Mutating a minibinder against a chalcone isomerase domain-containing protein

The target, a chalcone isomerase domain-containing protein from Neisseriaceae: MSGNWKSVVLSLALLAAPAWAQLPAVLEAREPALVARGSGAMRWLGLKLYDATLYTEAGAPFSWERPFALKLSYARDVDGAAIARVSRDEMDRFGQSEAERARWYARMSRLFPDVRRGDTIVGLMDGAGAAFWHNGRYLGRIDEAAFARRFFSIWLDEATREARLREALLGRGAP

The starting binder, 71 residues long: DDDDDEDEEEDEEDEKKFKKVVKEIRAFIKNSKDPKKREKLRKILLRHKDIFPDPKQPEEVEELLEMLKEN

The predicted pose of the binder on its target:
């Protein structure tokens, strides 16, 4: 009796995968598979901005030397221009020249859309740069490894402002 | 579907956390004159206002920014 209960619950969870667990189809088709490693919330002054989930190849421990994806599931409406400005400003922590700062801001400003509560942005670091999707729709890419390194450092560098979120993304946060 | 009720509870909990953080920031501004820390706080508050244009939160952030000007 009780064994069937647990199997039924597991099967239902697999069939009803939440939207925040899904990646764009092109990323789900990758080999090795990108598998969820960890997740946590980004908060600014206590207000949730989004939930983030890190995906690594075969769910392996995070490495800058391997492709990975970060999925942001927004809890609020945010203008794309604000996403670009905030990203630019947060990247200063990880070393941008003035020329890089201006060039990367211009690219992000053209690339990032307005988002609504419930929307997702997925970013992929693939060694050549960063590629982006909004609600599964491809937005484009920035083909500079240096950009991708600074951009994803916002969440994943040891010097991140959000150390607790980083630990949760890496699968090392307390429950 | 109870998603709307859960959203209201999360929103109330977030607002509670926000007010707690604002109280802590207000106390910091009153007690600290370190110009480097005050400038870091100003940048944090300006980024919050930029990313959260919701009328409910910007007024409290504007008050904190005004307090920072007064030294």
């Amino acid at each position: 009796m009780s064994g069937n209960w647990k199997s039924v619950v597991l099967s239902l969870a697999l069939l009803a995968a939440p939207a925040w667990a899904q990646l764009p189809a092109v990323l789900e088709a990758r080999e090795p598979a990108l598998v969820a490693r960890g997740s946590g919330a980004m908060r600014w002054l206590g207000l949730k901005l989004y939930d983030a989930t890190l995906y690594t190849e075969a769910g392996a421990p995070f490495s800058w030397e391997r492709p990975f994806a970060l999925k942001l599931s927004y809890a609020r409406d945010v203008d794309g221009a604000a996403i670009a400005r905030v990203s630019r400003d947060e990247m200063d922590r990880f070393g941008q020249s003035e020329a890089e700062r201006a060039r990367w801001y211009a690219r992000m400003s053209r690339l990032f859309p307005d988002v609504r509560r419930g929307d997702t942005i997925v970013g992929l670091m693939d060694g050549a740069g960063a590629a982006f999707w909004h609600n599964g729709r491809y937005l484009g890419r920035i083909d500079e490894a240096a950009f991708a390194r600074r951009f994803f450092s916002i969440w994943l560098d040891e010097a991140t402002r959000e150390a607790r979120l980083r630990e949760a993304l890496l699968g090392r946060g307390a429950p | 579907d109870d998603d709307d009720d859960e959203d209201e509870e999360e929103d109330e909990e977030d607002e509670k956390k926000f007010k707690k953080v604002v109280k802590e920031i207000r106390a910091f501004i009153k007690n600290s004159k370190d110009p480097k820390k005050r400038e870091k706080l100003r940048k944090i508050l300006l980024r919050h206002k930029d990313i959260f244009p919701d009328p409910k939160q910007p007024e409290e952030v504007e008050e904190l920014l005004e307090m920072l000007k007064e030294n």

The site centers on the target's Met42 to Leu49, where strand residues flank a short loop at Leu45 and Gly46. Nearby are the Arg76 to Asp79 loop, a helix bearing Ala82, Arg85, Val86 and Glu90, and the loop residues Arg117, Arg161 and Glu162. All structures and binding changes here are computed, and none has been checked by experiment. Mutations always refer to the binder.

What do K49S and E62K do to the starting design? Predicted binding is essentially unchanged, and neither is kept. Lys49 in helix 2 and Glu62 in helix 3 have no steady contact with the target. Ser49 only brushes target Trp44 and Lys62 stays unengaged, while small gains and losses in packing elsewhere may cancel.

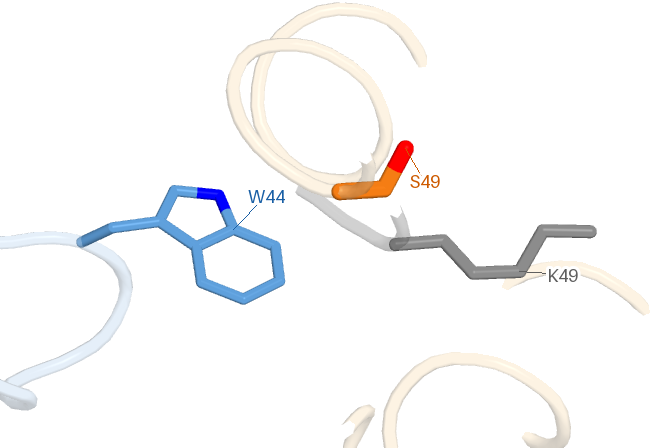
K49S near target Trp44, with the old side chain gray, the new one orange and target residues blue. Dashes in these pictures mark polar contacts in a single prediction; the discussion ignores those that don't recur across predictions.

How does the binder fare with K17A and L45A? The pair is expected to reduce affinity sharply, and no reliable complex emerges. Lys17 in helix 1 rests on target Gly46, though close to the like charge of Arg43, and the binder's Leu45 in helix 2 grazes the target's own Leu45. Alanine shortens both side chains, so neither mutation can be singled out.

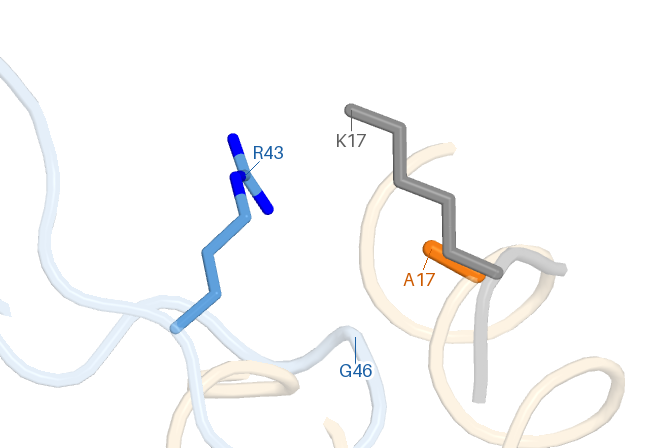
K17A beside target Arg43 and Gly46, with the mutant laid onto the earlier pose.

What about D11W with L45F? Predicted binding is greatly reduced, with no dependable placement of the binder. Tryptophan cannot keep the salt bridge from Asp11, in helix 1, to target Arg117, and phenylalanine may be too bulky for binder position 45. Either could be responsible.

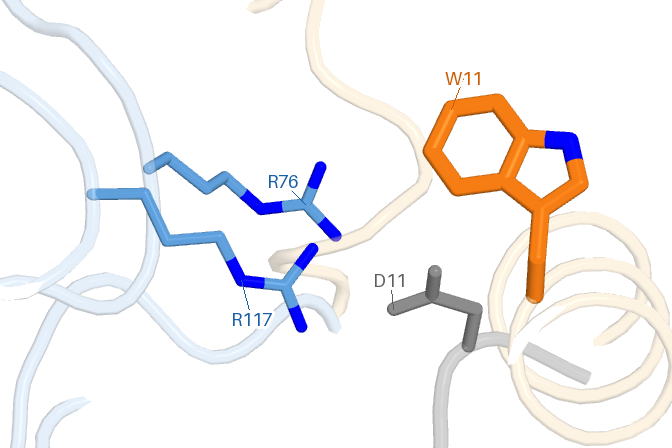
D11W with target Arg76 and Arg117, the mutant overlaid on the earlier pose.

What follows from K17G and H48F? Predicted binding stays about level, so the starting design remains the best design so far. His48 in helix 2 packs against target Leu45 and Leu47, and the more hydrophobic Phe48 reaches Trp44 as well. Gly17 sheds the charge near target Arg43 but only skims Leu45 and Gly46. Glycine also tends to weaken helices, so a gain and a loss may offset each other.

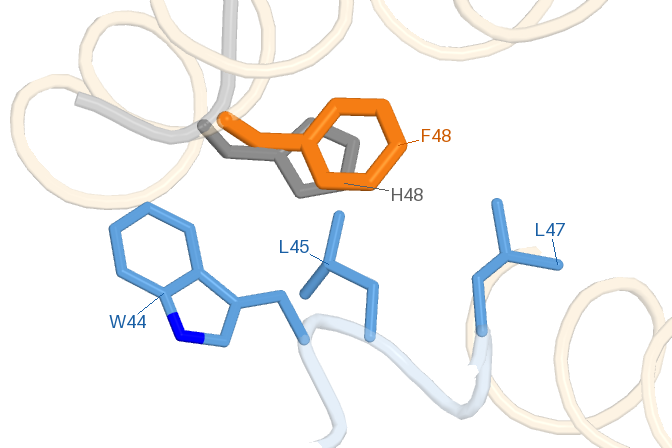
H48F among target Trp44, Leu45 and Leu47.

And if H48F is paired with P53K? Predicted binding is improved, and this mutant becomes the best design so far. Phe48 again lies against target Trp44, Leu45 and Leu47, a greasy surface suited to its ring. In the loop after helix 2, Pro53 has no steady partner, whereas Lys53 lightly touches the oppositely charged target Asp79. Both mutations are carried forward, though their shares of the gain are unknown.

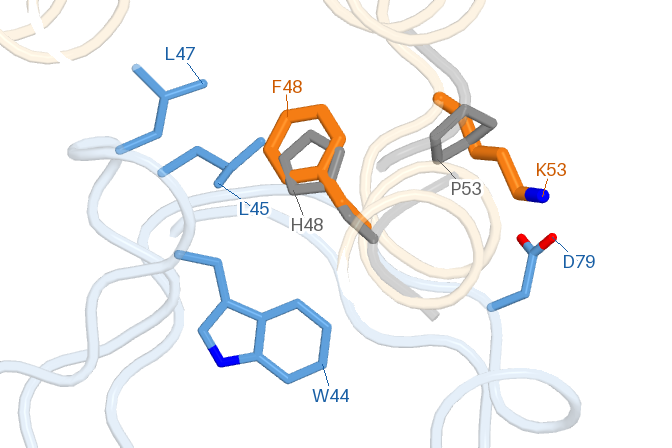
H48F and P53K with target Trp44, Leu45, Leu47 and Asp79.

What happens with D50F and I51E in helix 2? Expected affinity falls steeply, and the binding arrangement becomes uncertain. Asp50 forms a salt bridge with target Arg85, while Ile51 sits among target Trp44, Leu49, Val78, Ala82 and Val86. The mutant removes that charge pair and puts a carboxylate where a nonpolar patch lay, and both changes are plausibly costly.

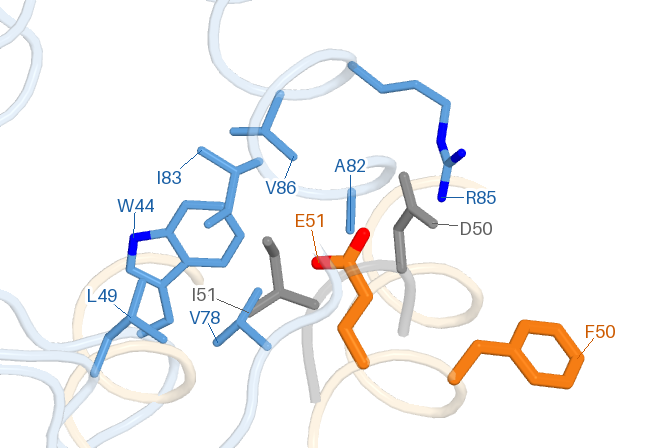
I51E and D50F, superimposed on the earlier pose, with target residues including Val78, Arg85 and Val86.

What does L45Q do alone? It is expected to reduce affinity greatly, leaving no trustworthy model of the complex. The binder's Leu45 has only a glancing contact with target Leu45, too little to explain so large an effect. Perhaps the leucine supports the binder's own fold in a way that polar glutamine cannot.

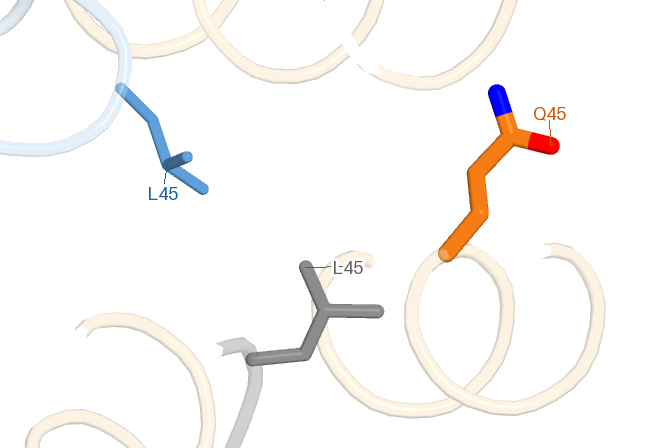
L45Q beside target Leu45, with the mutant placed on the earlier pose.

How do V21A and L45A work together? Predicted binding is reduced. Ala21 in helix 1 still packs on target Leu45, as valine does, but Ala45 loses touch with it. Smaller side chains probably cover that leucine less well. Every mutant that replaces the binder's Leu45 has lost predicted affinity, though only L45Q isolates the position.

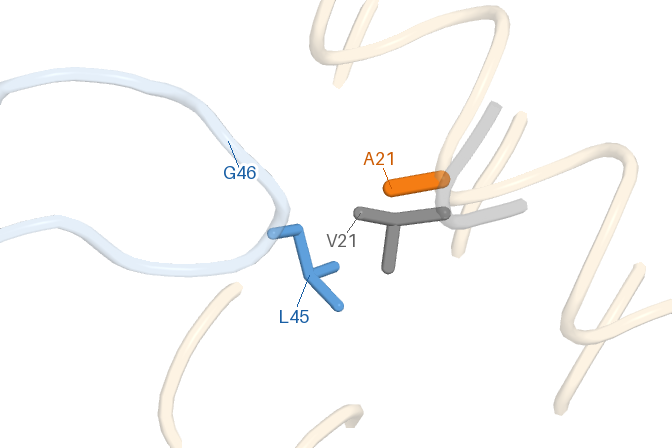
V21A near target Leu45 and Gly46.

What is the effect of D14L with F48T? Predicted binding drops a long way, and the binder has no convincing position on the target. Asp14 in helix 1 pairs with target Arg43 and packs on Leu47, and leucine cannot supply its charge. Threonine, small and polar, is unlikely to match the reach of Phe48 across target Trp44, Leu45 and Leu47. The two effects cannot be separated.

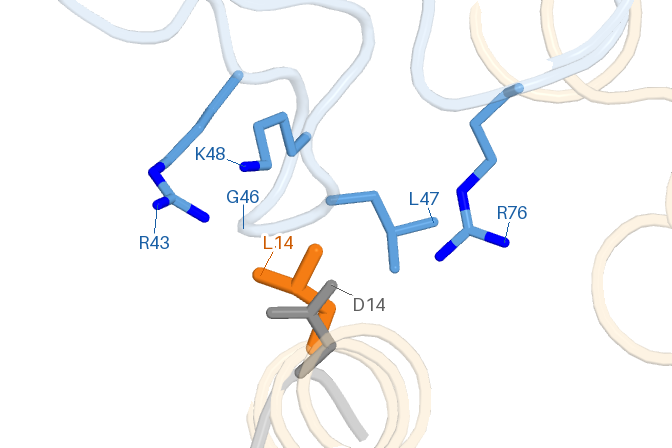
D14L with target Arg43, Gly46, Leu47, Lys48 and Arg76.

Where do I51Q and K53V lead? They are expected to reduce affinity severely, and the complex cannot be modelled with confidence. Glutamine brings a polar amide to the nonpolar patch around target Val78, and valine removes the positive charge near Asp79. Together with I51E, this suggests that binder position 51 prefers a hydrophobic residue, although both substitutions come with a second mutation.

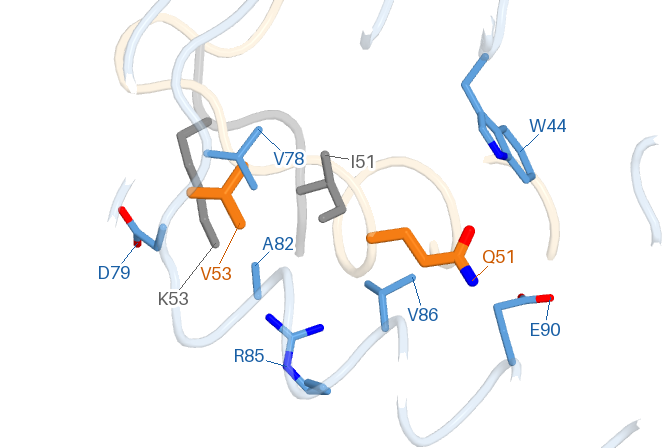
I51Q and K53V with target residues including Val78, Asp79 and Val86.

What comes of F48L and F52L? Predicted binding is much reduced. Leu48 keeps target Trp44 and Leu45 but loses Leu47. In the binder's loop, Phe52 spans target Trp44, Leu47, Leu49 and Arg76, whereas Leu52 just grazes Leu47. New contacts, including a salt bridge from binder Lys53 to target Asp79, apparently cannot make up for losing both rings.

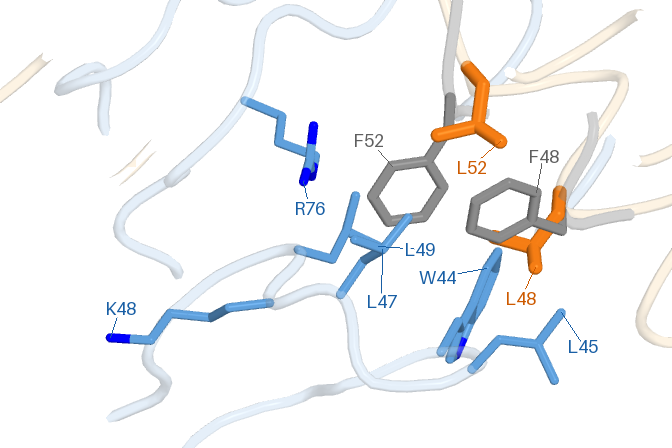
F52L and F48L with target Trp44, Leu45, Leu47, Lys48, Leu49 and Arg76.

How does R47F compare with the best design so far? This mutation is expected to reduce affinity. Arg47 in helix 2 packs on target Trp44 and forms a salt bridge with Glu90, despite the like charge of Arg161 nearby. Phe47 keeps Trp44 and meets Val86 and Asp89, but gives up the bridge. Charge pairing seems to be worth more here than nonpolar packing.

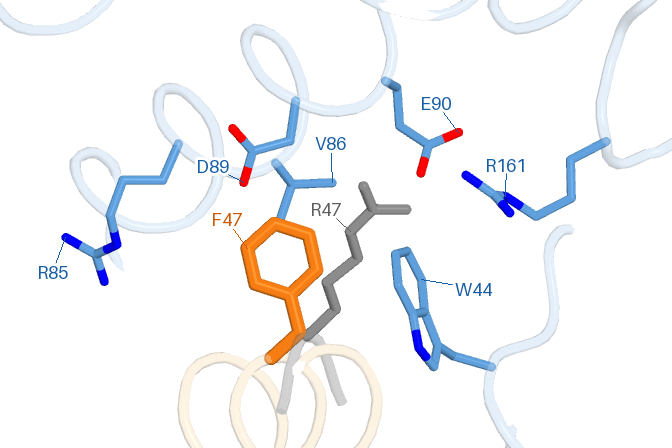
R47F with target residues including Trp44, Val86, Asp89 and Glu90.

What does F52I do by itself? Predicted binding is about the same, and Phe52 stays. Ile52 makes only faint contact with target Leu49 and Arg76, so the contacts do not explain the tolerance. A ring at binder position 52 appears dispensable while Phe48 is present, and the earlier double leucine result may reflect F48L, leucine's different shape, or the combination.

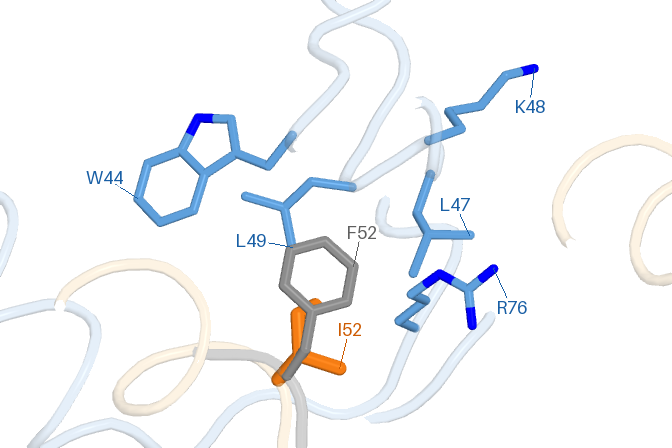
F52I with target Trp44, Leu47, Lys48, Leu49 and Arg76.

What about D14Y together with Q57F? Predicted binding is strongly reduced. Tyr14 packs on target Leu47 and Arg76 and hydrogen-bonds to the Lys48 backbone, but the salt bridge to Arg43 is gone. In helix 3, Phe57 loses the contact Gln57 has with target Leu47. Binder Lys17 and Phe18 also slip off target Gly46 and Leu45, and new salt bridges from binder Asp7 and Asp11 do not appear to compensate.

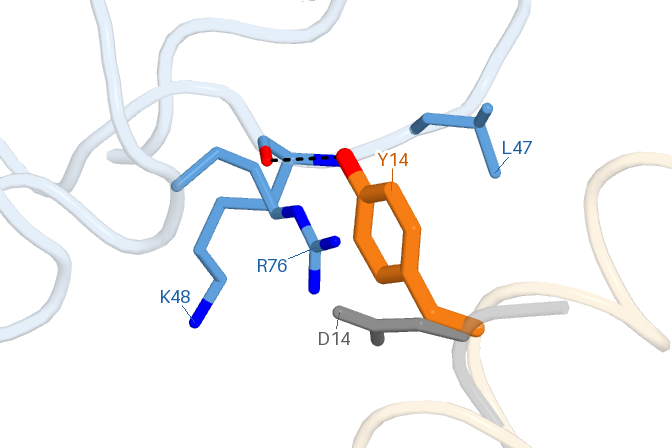
D14Y with target Leu47, Lys48 and Arg76, the old binder laid onto the new pose.

What changes with V21N? It is expected to enhance affinity, and the mutant is now the best design so far. Like valine, Asn21 packs on target Leu45, but its amide also hydrogen-bonds to that residue's backbone, a likely source of the gain. The interface shifts too. Binder Ile44 gains a backbone hydrogen bond to target Trp44 and the two Leu45 residues pack together, while binder Phe48 leaves target Leu45 and Leu47, and binder Ile51 leaves Trp44.

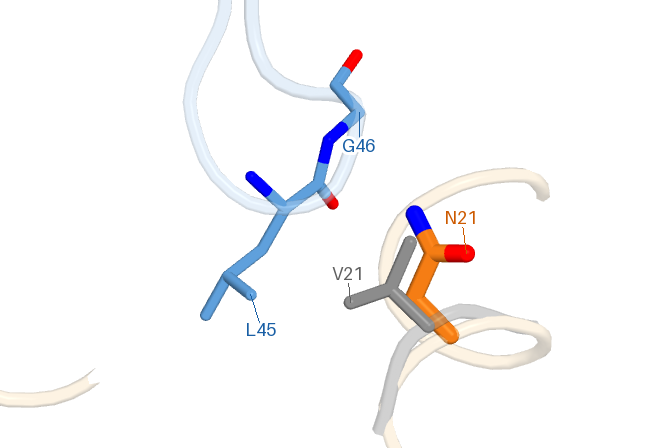
V21N beside target Leu45 and Gly46.

How do I51V and P58K perform? Predicted binding is improved, and both join the best design so far. Ile51 touches target Leu49, Val78 and Val86, while the smaller, still hydrophobic Val51 keeps only Val78. Binder position 58, in helix 3, has no steady target contact either way. The contacts do not account for the gain, though replacing proline might steady that helix.

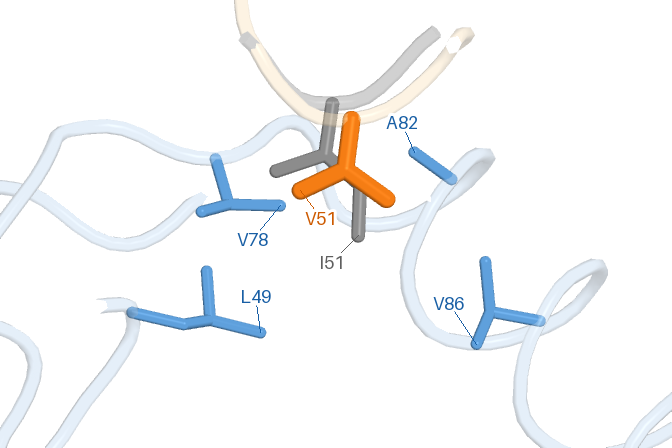
I51V with target Leu49, Val78, Ala82 and Val86.

What results from D3E and I44F? Predicted binding is effectively unchanged, and neither is adopted. Binder position 3 in helix 1 remains unengaged. Phe44 in helix 2 keeps the backbone hydrogen bond to target Trp44 and adds packing on Trp44 and Leu45. However, binder Asn21 loses its hydrogen bond, which may cancel the benefit.

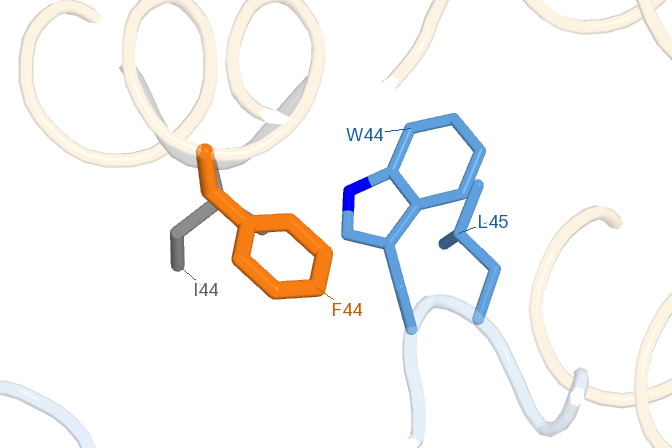
I44F with target Trp44 and Leu45.

The best design overall carries V21N, H48F, I51V, P53K and P58K. Its interface is modelled with confidence, and its predicted binding is greatly improved over the start.

Its sequence: DDDDDEDEEEDEEDEKKFKKNVKEIRAFIKNSKDPKKREKLRKILLRFKDVFKDPKQKEEVEELLEMLKEN

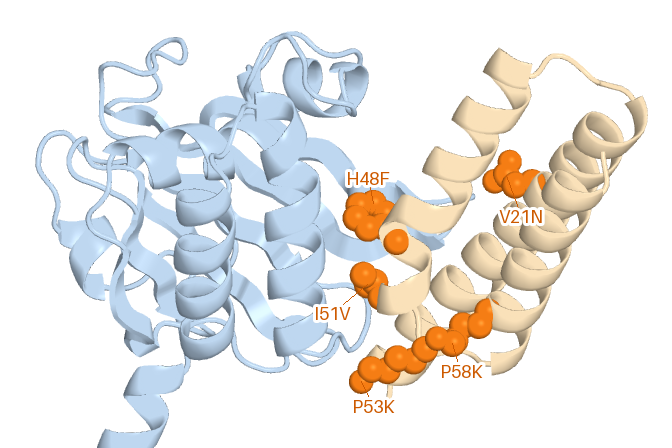
The final complex, with the target pale blue, the binder pale orange and the changed side chains as orange spheres.

The predictions favor a binder that covers the target's Trp44, Leu45 and Leu47 with hydrophobic side chains. In the final model, binder Phe18, Leu45, Phe48 and Phe52 do much of this, with Phe48 now against target Met42, Trp44 and Val86. Position 52 also tolerates isoleucine. Position 51 suits a nonpolar residue facing target Val78, and position 21 suits an asparagine that reaches the target's Leu45 backbone.

Around this core, the predictions favor complementary charges: binder Asp7 and Asp11 with target Arg117, Glu10 with Lys48, Asp14 with Arg43 and Arg76, Arg47 with Glu90 and Glu162, and Lys53 with Asp79. They argue against replacing binder Leu45 or trading Arg47 for phenylalanine. On the weaker evidence of paired mutations, they also disfavor shrinking Phe48, making position 51 polar, or swapping the aspartates at 11, 14 and 50 for bulky uncharged residues.